# Side-chain recognition between a nanobody and a DUF1877 protein

The target was a DUF1877 family protein from Actinomycetes, possibly a single domain of it. Its site spanned helices, strands and extensive loops, with a mixture of acidic, aromatic and aliphatic side chains. The binder was a nanobody (VHH) of 116 residues.

Target sequence: MSINGNWLRVTPAELARAKDDLDWAEEFVQAAVAAEDERLCGTDKAWQAFEFLLERRGFDIEIAYGAESFVETPDLDPDDEEFVEPEVDWGYGPPRYLTPEQVATAATELAGLTEDDLIRGVDPAELTRAQIYPDVWDRPDELRWVTHHLPYVQDYFAAAAKDGDAIICWLD

Starting nanobody: EVQLVESGGGLVQPGRSLTLSCAASGFLRSFNLVGWYRQAPGKQRELVAAIIDGSTSYADSVKGRFTISRDNAKNSIYLQMNSLRPEDTALYYCAASNFIFKEKYWGQGTQVTVSS

Predicted structure:
């Protein structure tokens, strides 16, 4: 199973359009992927481990998952014995997003970190016990594989914040 | 293989309060839906309270008396139950859904008995 984390920087107007028409948003994102658009970024398989390490440092904004949902939370059926799954699926769940304000805040908080900050005092067994995808944490230097993304993530969020962009987030 | 373990159930008198806790073994932040369900003897399991993407939902029978909360840093889900009634007597289950891995987890339940 291979699950990759993806981001697409979008203008506030593009985000508004995506919120209004999610089919358009899916086509827009697919076209950007096909074109290898400069606004794309990702963490490959490191998305969950990266989020875990950030939460450990006190980040409140879910930058790898996306903090905001495009789809409204369905009312729970009191007679339903099982959880309701979302109707929209872009591979591994529905898309989510970060507002321009969330992007700006995240960019500031990311800028204060080093790769060493993310792993200082971290025992890889913590990720194994938390069942963090992918299950590789018994191998040497896997935390460094995750933290090597940090400079690229920092640059991406800084550029997005400078331009006042939002970010569409999805896993596939 | 995420495990959910409930605690805090017991025998209480009507009008009293209990707090249920649910400890998760996984990374709780990754769960889009967390909730509490209950099942009384001979009845179907019913939703009590849920948090879905930051929004809360409650069964009509418990609104104003019960409060759900989650603490991702402690990997814990809570249900504060006030003004308990005999009809609240049930086995209470913690539940969580991870839309990313399309996984649904249930705890084994904790018994709440409201009787004089």
């Amino acid at each position: 199973m291979s699950i990759n984390g993806n981001w697409l920087r979008v203008t506030p107007a593009e985000l508004a359009r995506a919120k209004d028409d999610l089919d358009w948003a899916e086509e827009f994102v697919q076209a950007a992927v096909a074109a290898e658009d400069e606004r794309l970024c990702g963490t490959d398989k490191a998305w969950q481990a990266f989020e875990f390490l950030l939460e450990r440092r006190g980040f409140d904004i879910e930058i790898a998952y996306g903090a905001e949902s495009f789809v409204e939370t369905p009312d729970l059926d009191p007679d339903d014995e099982e959880f309701v799954e979302p109707e929209v699926d872009w591979g591994y769940g529905p898309p989510r997003y970060l507002t321009p304000e969330q992007v700006a805040t995240a960019a500031t908080e990311l800028a204060g970190l080093t790769e060493d900050d993310l792993i200082r005092g971290v025992d890889p067994a913590e990720l194994t016990r938390a069942q963090i995808y992918p299950d590789v944490w018994d191998r040497p230097d896997e935390l460094r594989w995750v933290t090597h993304h940090l400079p690229y993530v920092q640059d991406y969020f800084a550029a997005a914040a400078k331009d006042g962009d939002a970010i569409i987030c999805w896993l596939d | 293989e995420v495990q959910l373990v409930e605690s805090g159930g017991g025998l209480v008198q009507p009008g009293r309060s209990l707090t249920l806790s649910c400890a998760a073994s996984g990374f709780l932040r990754s769960f889009n839906l967390v909730g509490w369900y209950r099942q009384a003897p001979g009845k179907q399991r019913e939703l009590v309270a849920a948090i879905i993407d930051g929004s809360t939902s409650y069964a009509d029978s418990v609104k104003g008396r019960f409060t759900i909360s989650r603490d991702n840093a402690k990997n814990s889900i809570y249900l504060q139950m006030n003004s308990l009634r005999p009809e609240d007597t049930a086995l209470y289950y913690c539940a969580a859904s991870n839309f990313i891995f399309k996984e649904k987890y249930w705890g084994q339940g904790t018994q709440v008995t409201v009787s004089s």

Residues are numbered sequentially along each chain, without an antibody numbering scheme. All structures, and every gain or loss described, were computed rather than measured. Each round made replacements in the template, meaning the best design up to that point, and was judged against it.

## 1. S30R and I100W

With S30R in CDR1 and I100W in CDR3, the variant scored far below the starting template. Ser30 had only grazed target Gln48 and Tyr65, whereas Ile100 had nestled against target Trp47, Tyr65 and Leu171. The variant could not be placed reliably on the target. Tryptophan may have been too bulky for that hydrophobic patch, but its effect could not be separated from the arginine's.

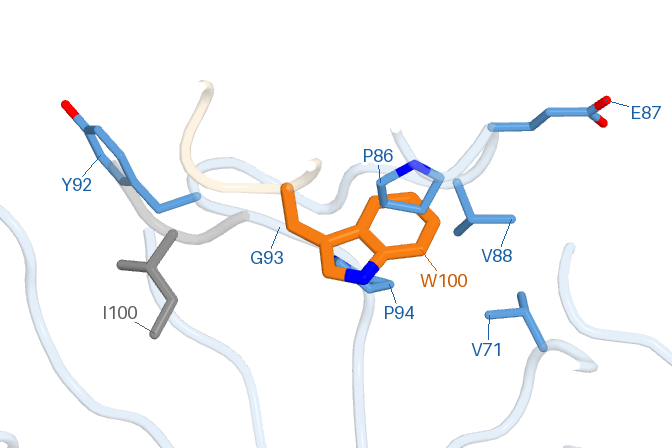
I100W laid onto the earlier pose near target Pro86, Tyr92 and Pro94, with the old side chain gray, the new one orange and target residues blue. These views use one predicted model apiece and draw its polar contacts as dashes; some don't hold up in repeat predictions, and the text doesn't count them.

## 2. S55R

The modelled interface improved with S55R in CDR2. The serine had scarcely reached target Thr73. Arginine lay against target Glu72, formed salt bridges with Glu72 and Asp75, and hydrogen-bonded to the Thr73 backbone, while binder Asp53 also gained a hydrogen bond to Thr73. A long, positive side chain apparently suited this acidic loop, and the variant became the template.

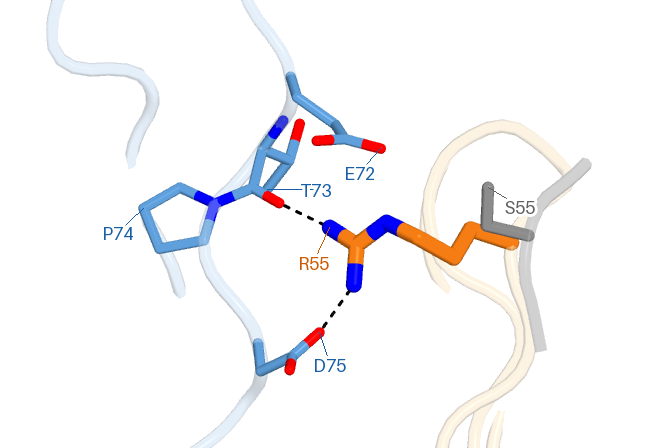
S55R beside target Glu72, Thr73, Pro74 and Asp75.

## 3. R29N and R55W

Pairing R29N in CDR1 with R55W in CDR2 made the modelled interface deteriorate sharply. Arg29 had formed salt bridges with target Glu51, Glu55 and Glu62, but asparagine offered only a hydrogen bond to Glu62. Trp55 still rested on target Glu72, without the arginine's salt bridges. Each replacement removed a positive charge from an acidic neighbourhood, so either or both could have been responsible.

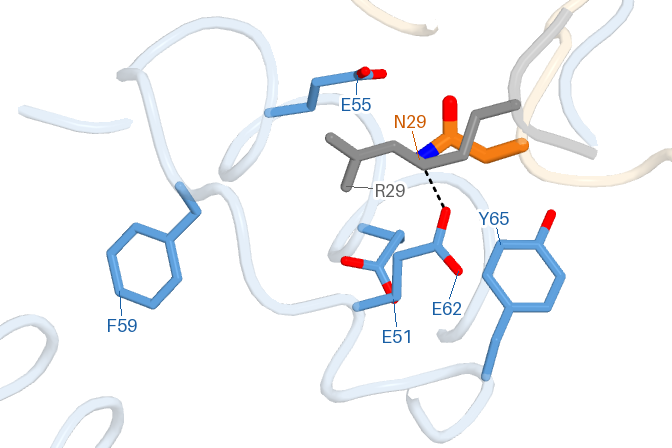
R29N with target Glu51, Glu55, Phe59 and Glu62.

## 4. F27V

The CDR1 replacement F27V scored below the template. The phenyl ring had covered Gln48, Glu51, Phe52 and Glu55 on a target helix, together with Ile132. Valine reached only target Ala130 and Ile132, and binder Arg45 lost its salt bridge to target Glu81. Hydrophobicity alone seemed insufficient without the size to span the helix face.

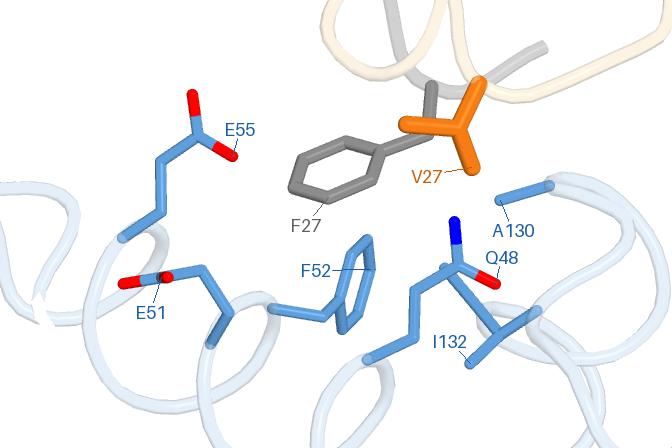
F27V among target Gln48, Phe52, Ala130 and Ile132.

## 5. R29Y

With R29Y alone, the modelled interface deteriorated. Tyrosine leaned on target Glu55, but the arginine's salt bridges and its hydrogen bond to the target Phe59 backbone disappeared. Binder Phe27 also lost contact with Glu55. This single replacement suggested that neutral bulk was a poor substitute for arginine among the glutamates.

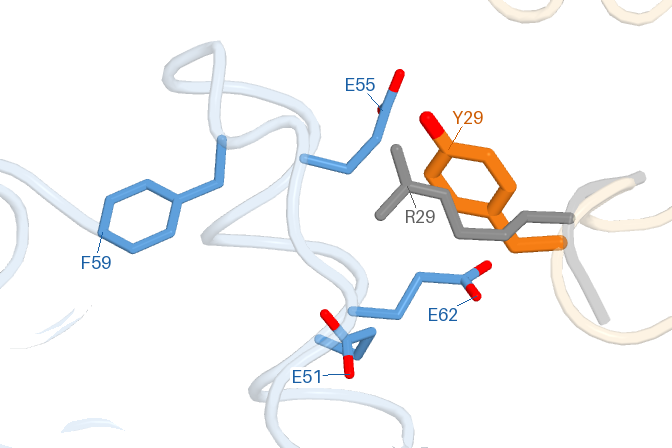
R29Y facing target Glu51, Glu55, Phe59 and Glu62.

## 6. R29K and D53H

A variant carrying R29K in CDR1 and D53H in CDR2 scored far below the template. Arg29 had engaged the target's glutamate cluster, and Asp53 had hydrogen-bonded to target Thr73. No dependable binding arrangement emerged, so new contacts could not explain the result. Lysine kept the charge without arginine's broad hydrogen-bonding group, but the histidine could equally have caused the loss.

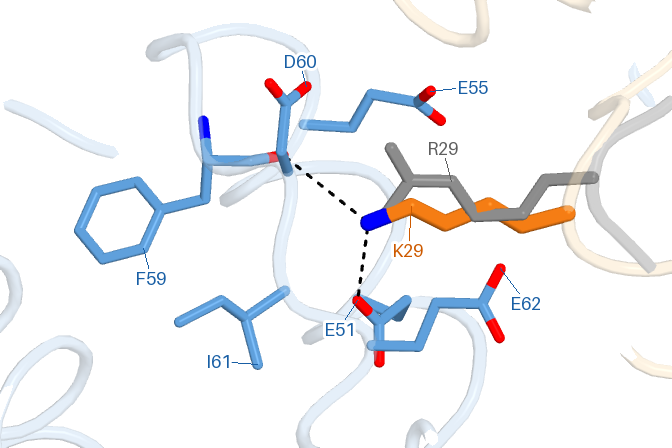
R29K near target Glu51, Glu55, Asp60 and Glu62.

## 7. G54K

G54K, in CDR2, scored above the template. Glycine had made no lasting contact, whereas lysine formed a salt bridge with target Glu68 and a hydrogen bond to the backbone of Ala67. The gain probably came from extending an unused position to a charged partner on a target strand. Lys54 was carried forward alongside Arg55.

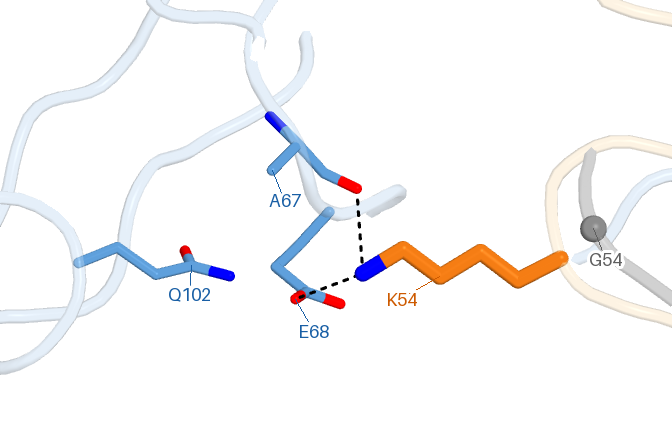
G54K with target Ala67, Glu68 and Gln102.

## 8. N32K and F99Y

Together, N32K in CDR1 and F99Y in CDR3 improved the modelled interface. Asn32 had lacked a regular partner, while lysine paired with target Glu62, although it also approached the like charge of target Arg96. Tyr99 retained the phenylalanine's contacts with target Pro86 and Pro94, added Gly93, and left Thr73, Phe83 and Val84. The new salt bridge was a plausible contributor, but neither replacement was tested alone. Both entered the template.

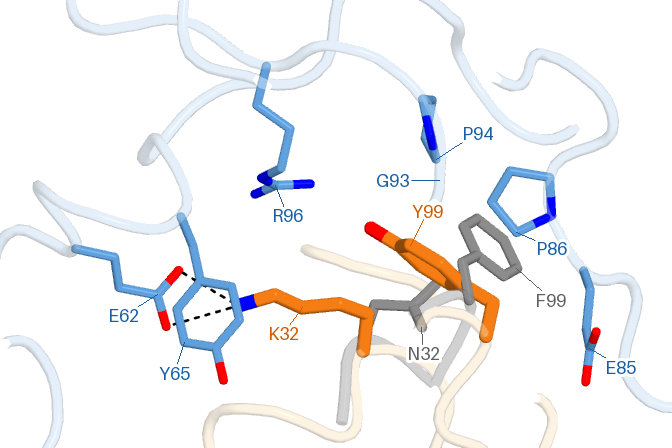
F99Y and N32K with target Glu62, Pro86, Gly93, Pro94 and Arg96.

## 9. I52T

After the CDR2 replacement I52T, the design scored below the template. Both side chains touched target Thr73, so the direct contact did not explain the difference. Elsewhere, binder Arg29 lost its salt bridge to target Glu51, and binder Asp53 came close to the similarly charged target Glu62. The cost may therefore have been indirect.

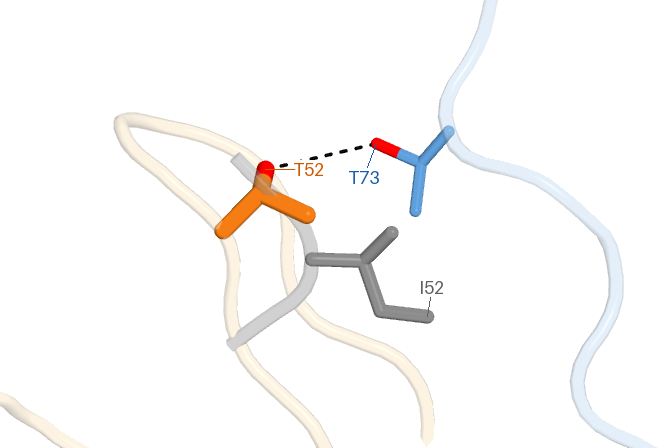
I52T beside target Thr73.

## 10. V34Y

The modelled interface deteriorated with V34Y in CDR1. Neither valine nor tyrosine consistently touched the target, and the contacts offered no clear cause. One possibility was that the larger ring disturbed the nanobody's own packing beneath its binding loops.

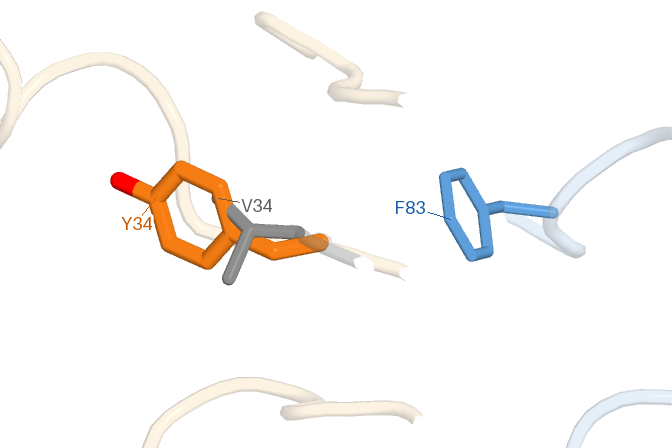
V34Y shown with target Phe83.

## 11. I100L

I100L, an exchange of isomers in CDR3, scored far below the template. Leucine kept the contacts with target Tyr65 and Leu171 but traded Trp47 for Tyr92. The neighbouring binder Phe101 also lost Trp47, and binder Glu1 lost its backbone hydrogen bond to target Gln131. Since size and hydrophobicity hardly changed, the patch seemed sensitive to where the side chain branched.

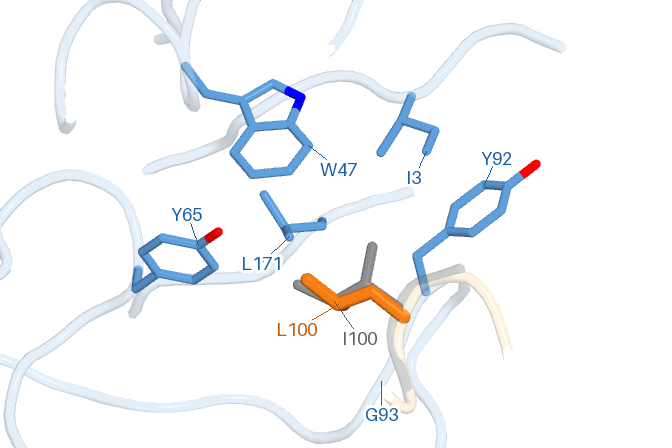
I100L among target Trp47, Tyr65, Tyr92 and Leu171.

## 12. L33K

Introducing L33K into CDR1 improved the modelled interface. Leucine had found no stable partner, but lysine lay along target Asp75 and Pro78 and formed salt bridges with Asp75 and Asp77. In the binder framework, Tyr37 gained a hydrogen bond to target Asp77, and Arg45 a salt bridge to target Asp79. The added charge appeared to settle this acidic loop against the nanobody, and Lys33 joined the template.

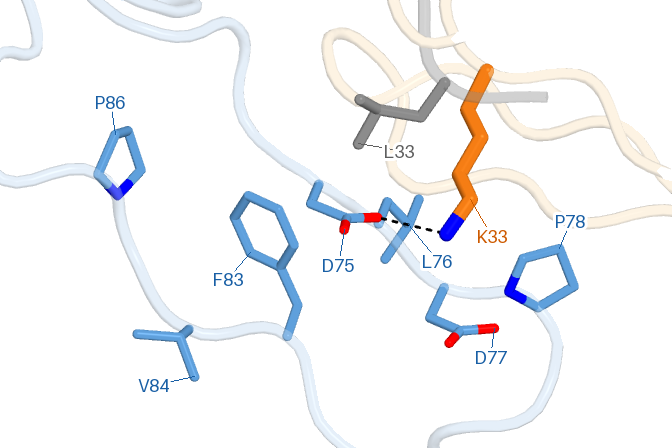
L33K alongside target Asp75, Leu76, Asp77 and Pro78.

## 13. F27L and R29S

When F27L and R29S were combined in CDR1, the modelled interface deteriorated greatly. Leu27 held target Phe52 and Ile132 but missed Gln48, Glu51 and Glu55. Ser29 made a hydrogen bond to target Glu55 in place of the arginine's salt bridges. The losses of coverage and charge echoed rounds 4 and 5, although their shares here remained unknown.

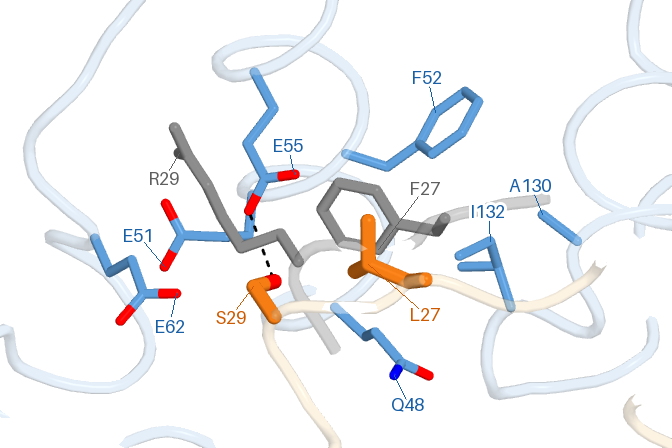
F27L and R29S with target Glu51, Phe52, Glu55, Glu62 and Ile132.

## 14. K33V

The K33V variant scored below the template. Valine touched target Leu76 but could not replace the lysine's salt bridges to Asp75 and Asp77. The framework links from binder Tyr37 and Arg45 to the same loop vanished too, supporting the inference that they depended on Lys33.

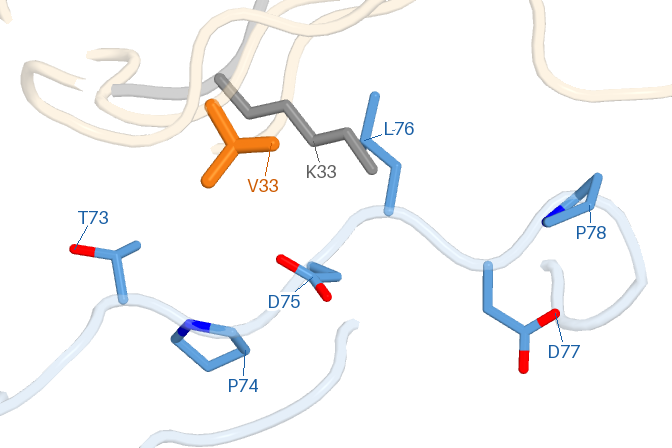
K33V beside the target segment from Thr73 to Pro78.

## 15. K33P

With K33P at the same CDR1 position, the modelled interface deteriorated. Proline met target Leu76 and Phe83 instead of the aspartates, and the nanobody shifted on the target. Binder Arg29 also lost its salt bridge to target Glu62. Backbone restriction may have contributed, but the missing charge was the simpler explanation, since leucine, valine and proline all ranked below lysine.

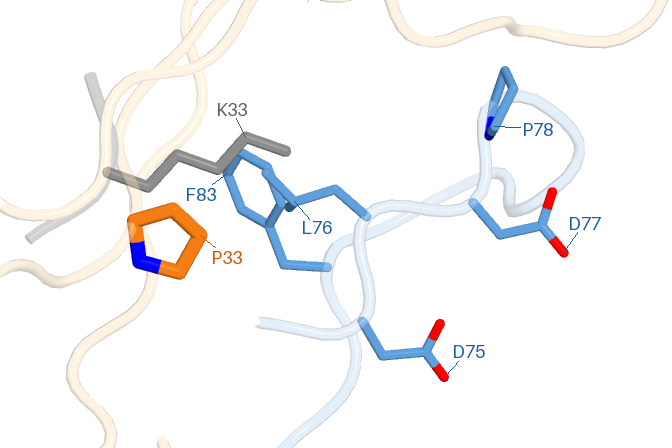
K33P near target Asp75, Leu76, Asp77 and Phe83.

## 16. F101P

F101P in CDR3 scored far below the template. Phenylalanine had occupied a hydrophobic patch formed by target Met1, Ile3, Trp47 and Tyr133, with which proline made no persistent contact. Binder Lys33 and Arg45 also lost salt bridges to target Asp75 and Asp79, respectively. Vacating the patch was the likely main cost, perhaps compounded by a change in loop shape.

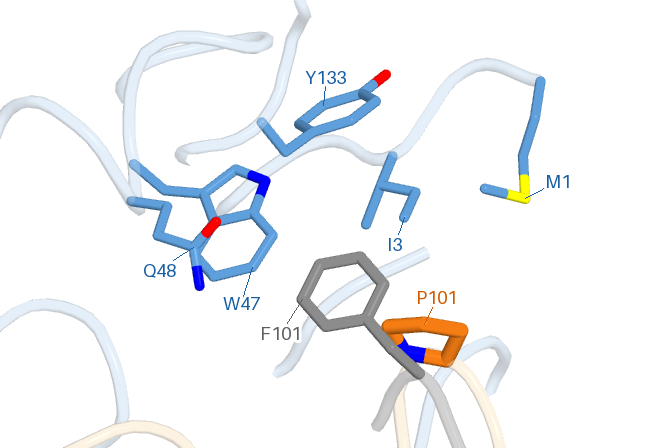
F101P with target Met1, Ile3, Trp47 and Tyr133.

## 17. R55K and Y99F

The combination of R55K in CDR2 and Y99F in CDR3 scored below the template. Lys55 preserved the salt bridge to target Glu72. Phe99 kept target Phe83, Gly93 and Pro94 and gained Pro86, but lacked the tyrosine's contacts with Thr73 and Pro74. Binder Lys33 also parted from target Asp75. A looser fit to that loop may have mattered, though neither replacement could be singled out.

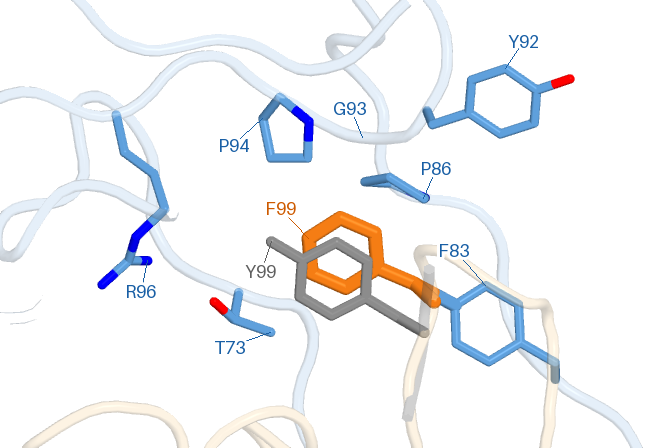
Y99F among target Thr73, Phe83, Pro86, Gly93 and Pro94.

## The best design

The template established in round 12 was the best overall. It carried N32K, L33K, G54K, S55R and F99Y, scored far above the starting nanobody, and had a confidently predicted interface.

Final nanobody: EVQLVESGGGLVQPGRSLTLSCAASGFLRSFKKVGWYRQAPGKQRELVAAIIDKRTSYADSVKGRFTISRDNAKNSIYLQMNSLRPEDTALYYCAASNYIFKEKYWGQGTQVTVSS

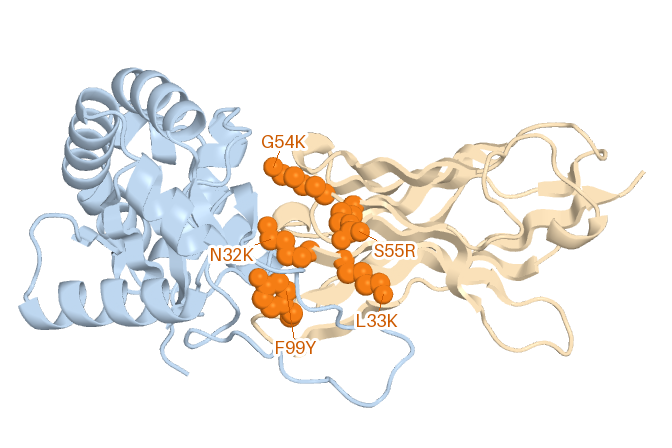
The whole final complex, with the target pale blue, the binder pale orange and the side chains that differ from the start as orange spheres.

## What the target wanted from a binder

The predictions favored closely fitted hydrophobic anchors: a broad ring at binder position 27 against the target helix bearing Phe52, isoleucine at 100 against target Tyr65 and Leu171, and phenylalanine at 101 among target Met1, Ile3, Trp47 and Tyr133.

Around these anchors, they favored long, positive side chains within reach of target carboxylates. Binder Arg29 served Glu51, Glu55 and Glu62, Lys33 served Asp75 and Asp77, Lys54 served Glu68, and Arg55 served Glu72. Binder Lys32 and Tyr99 were supported only as a pair. Every improvement included a positive charge at a position that had made little or no contact.

For predicted binding, the changes to avoid were shrinking the aromatic anchors, altering the branching at position 100, and removing the charge at 29 or 33. The models also preferred binder Val34 to tyrosine and Ile52 to threonine, so sparse contact with the target did not make a position free to change.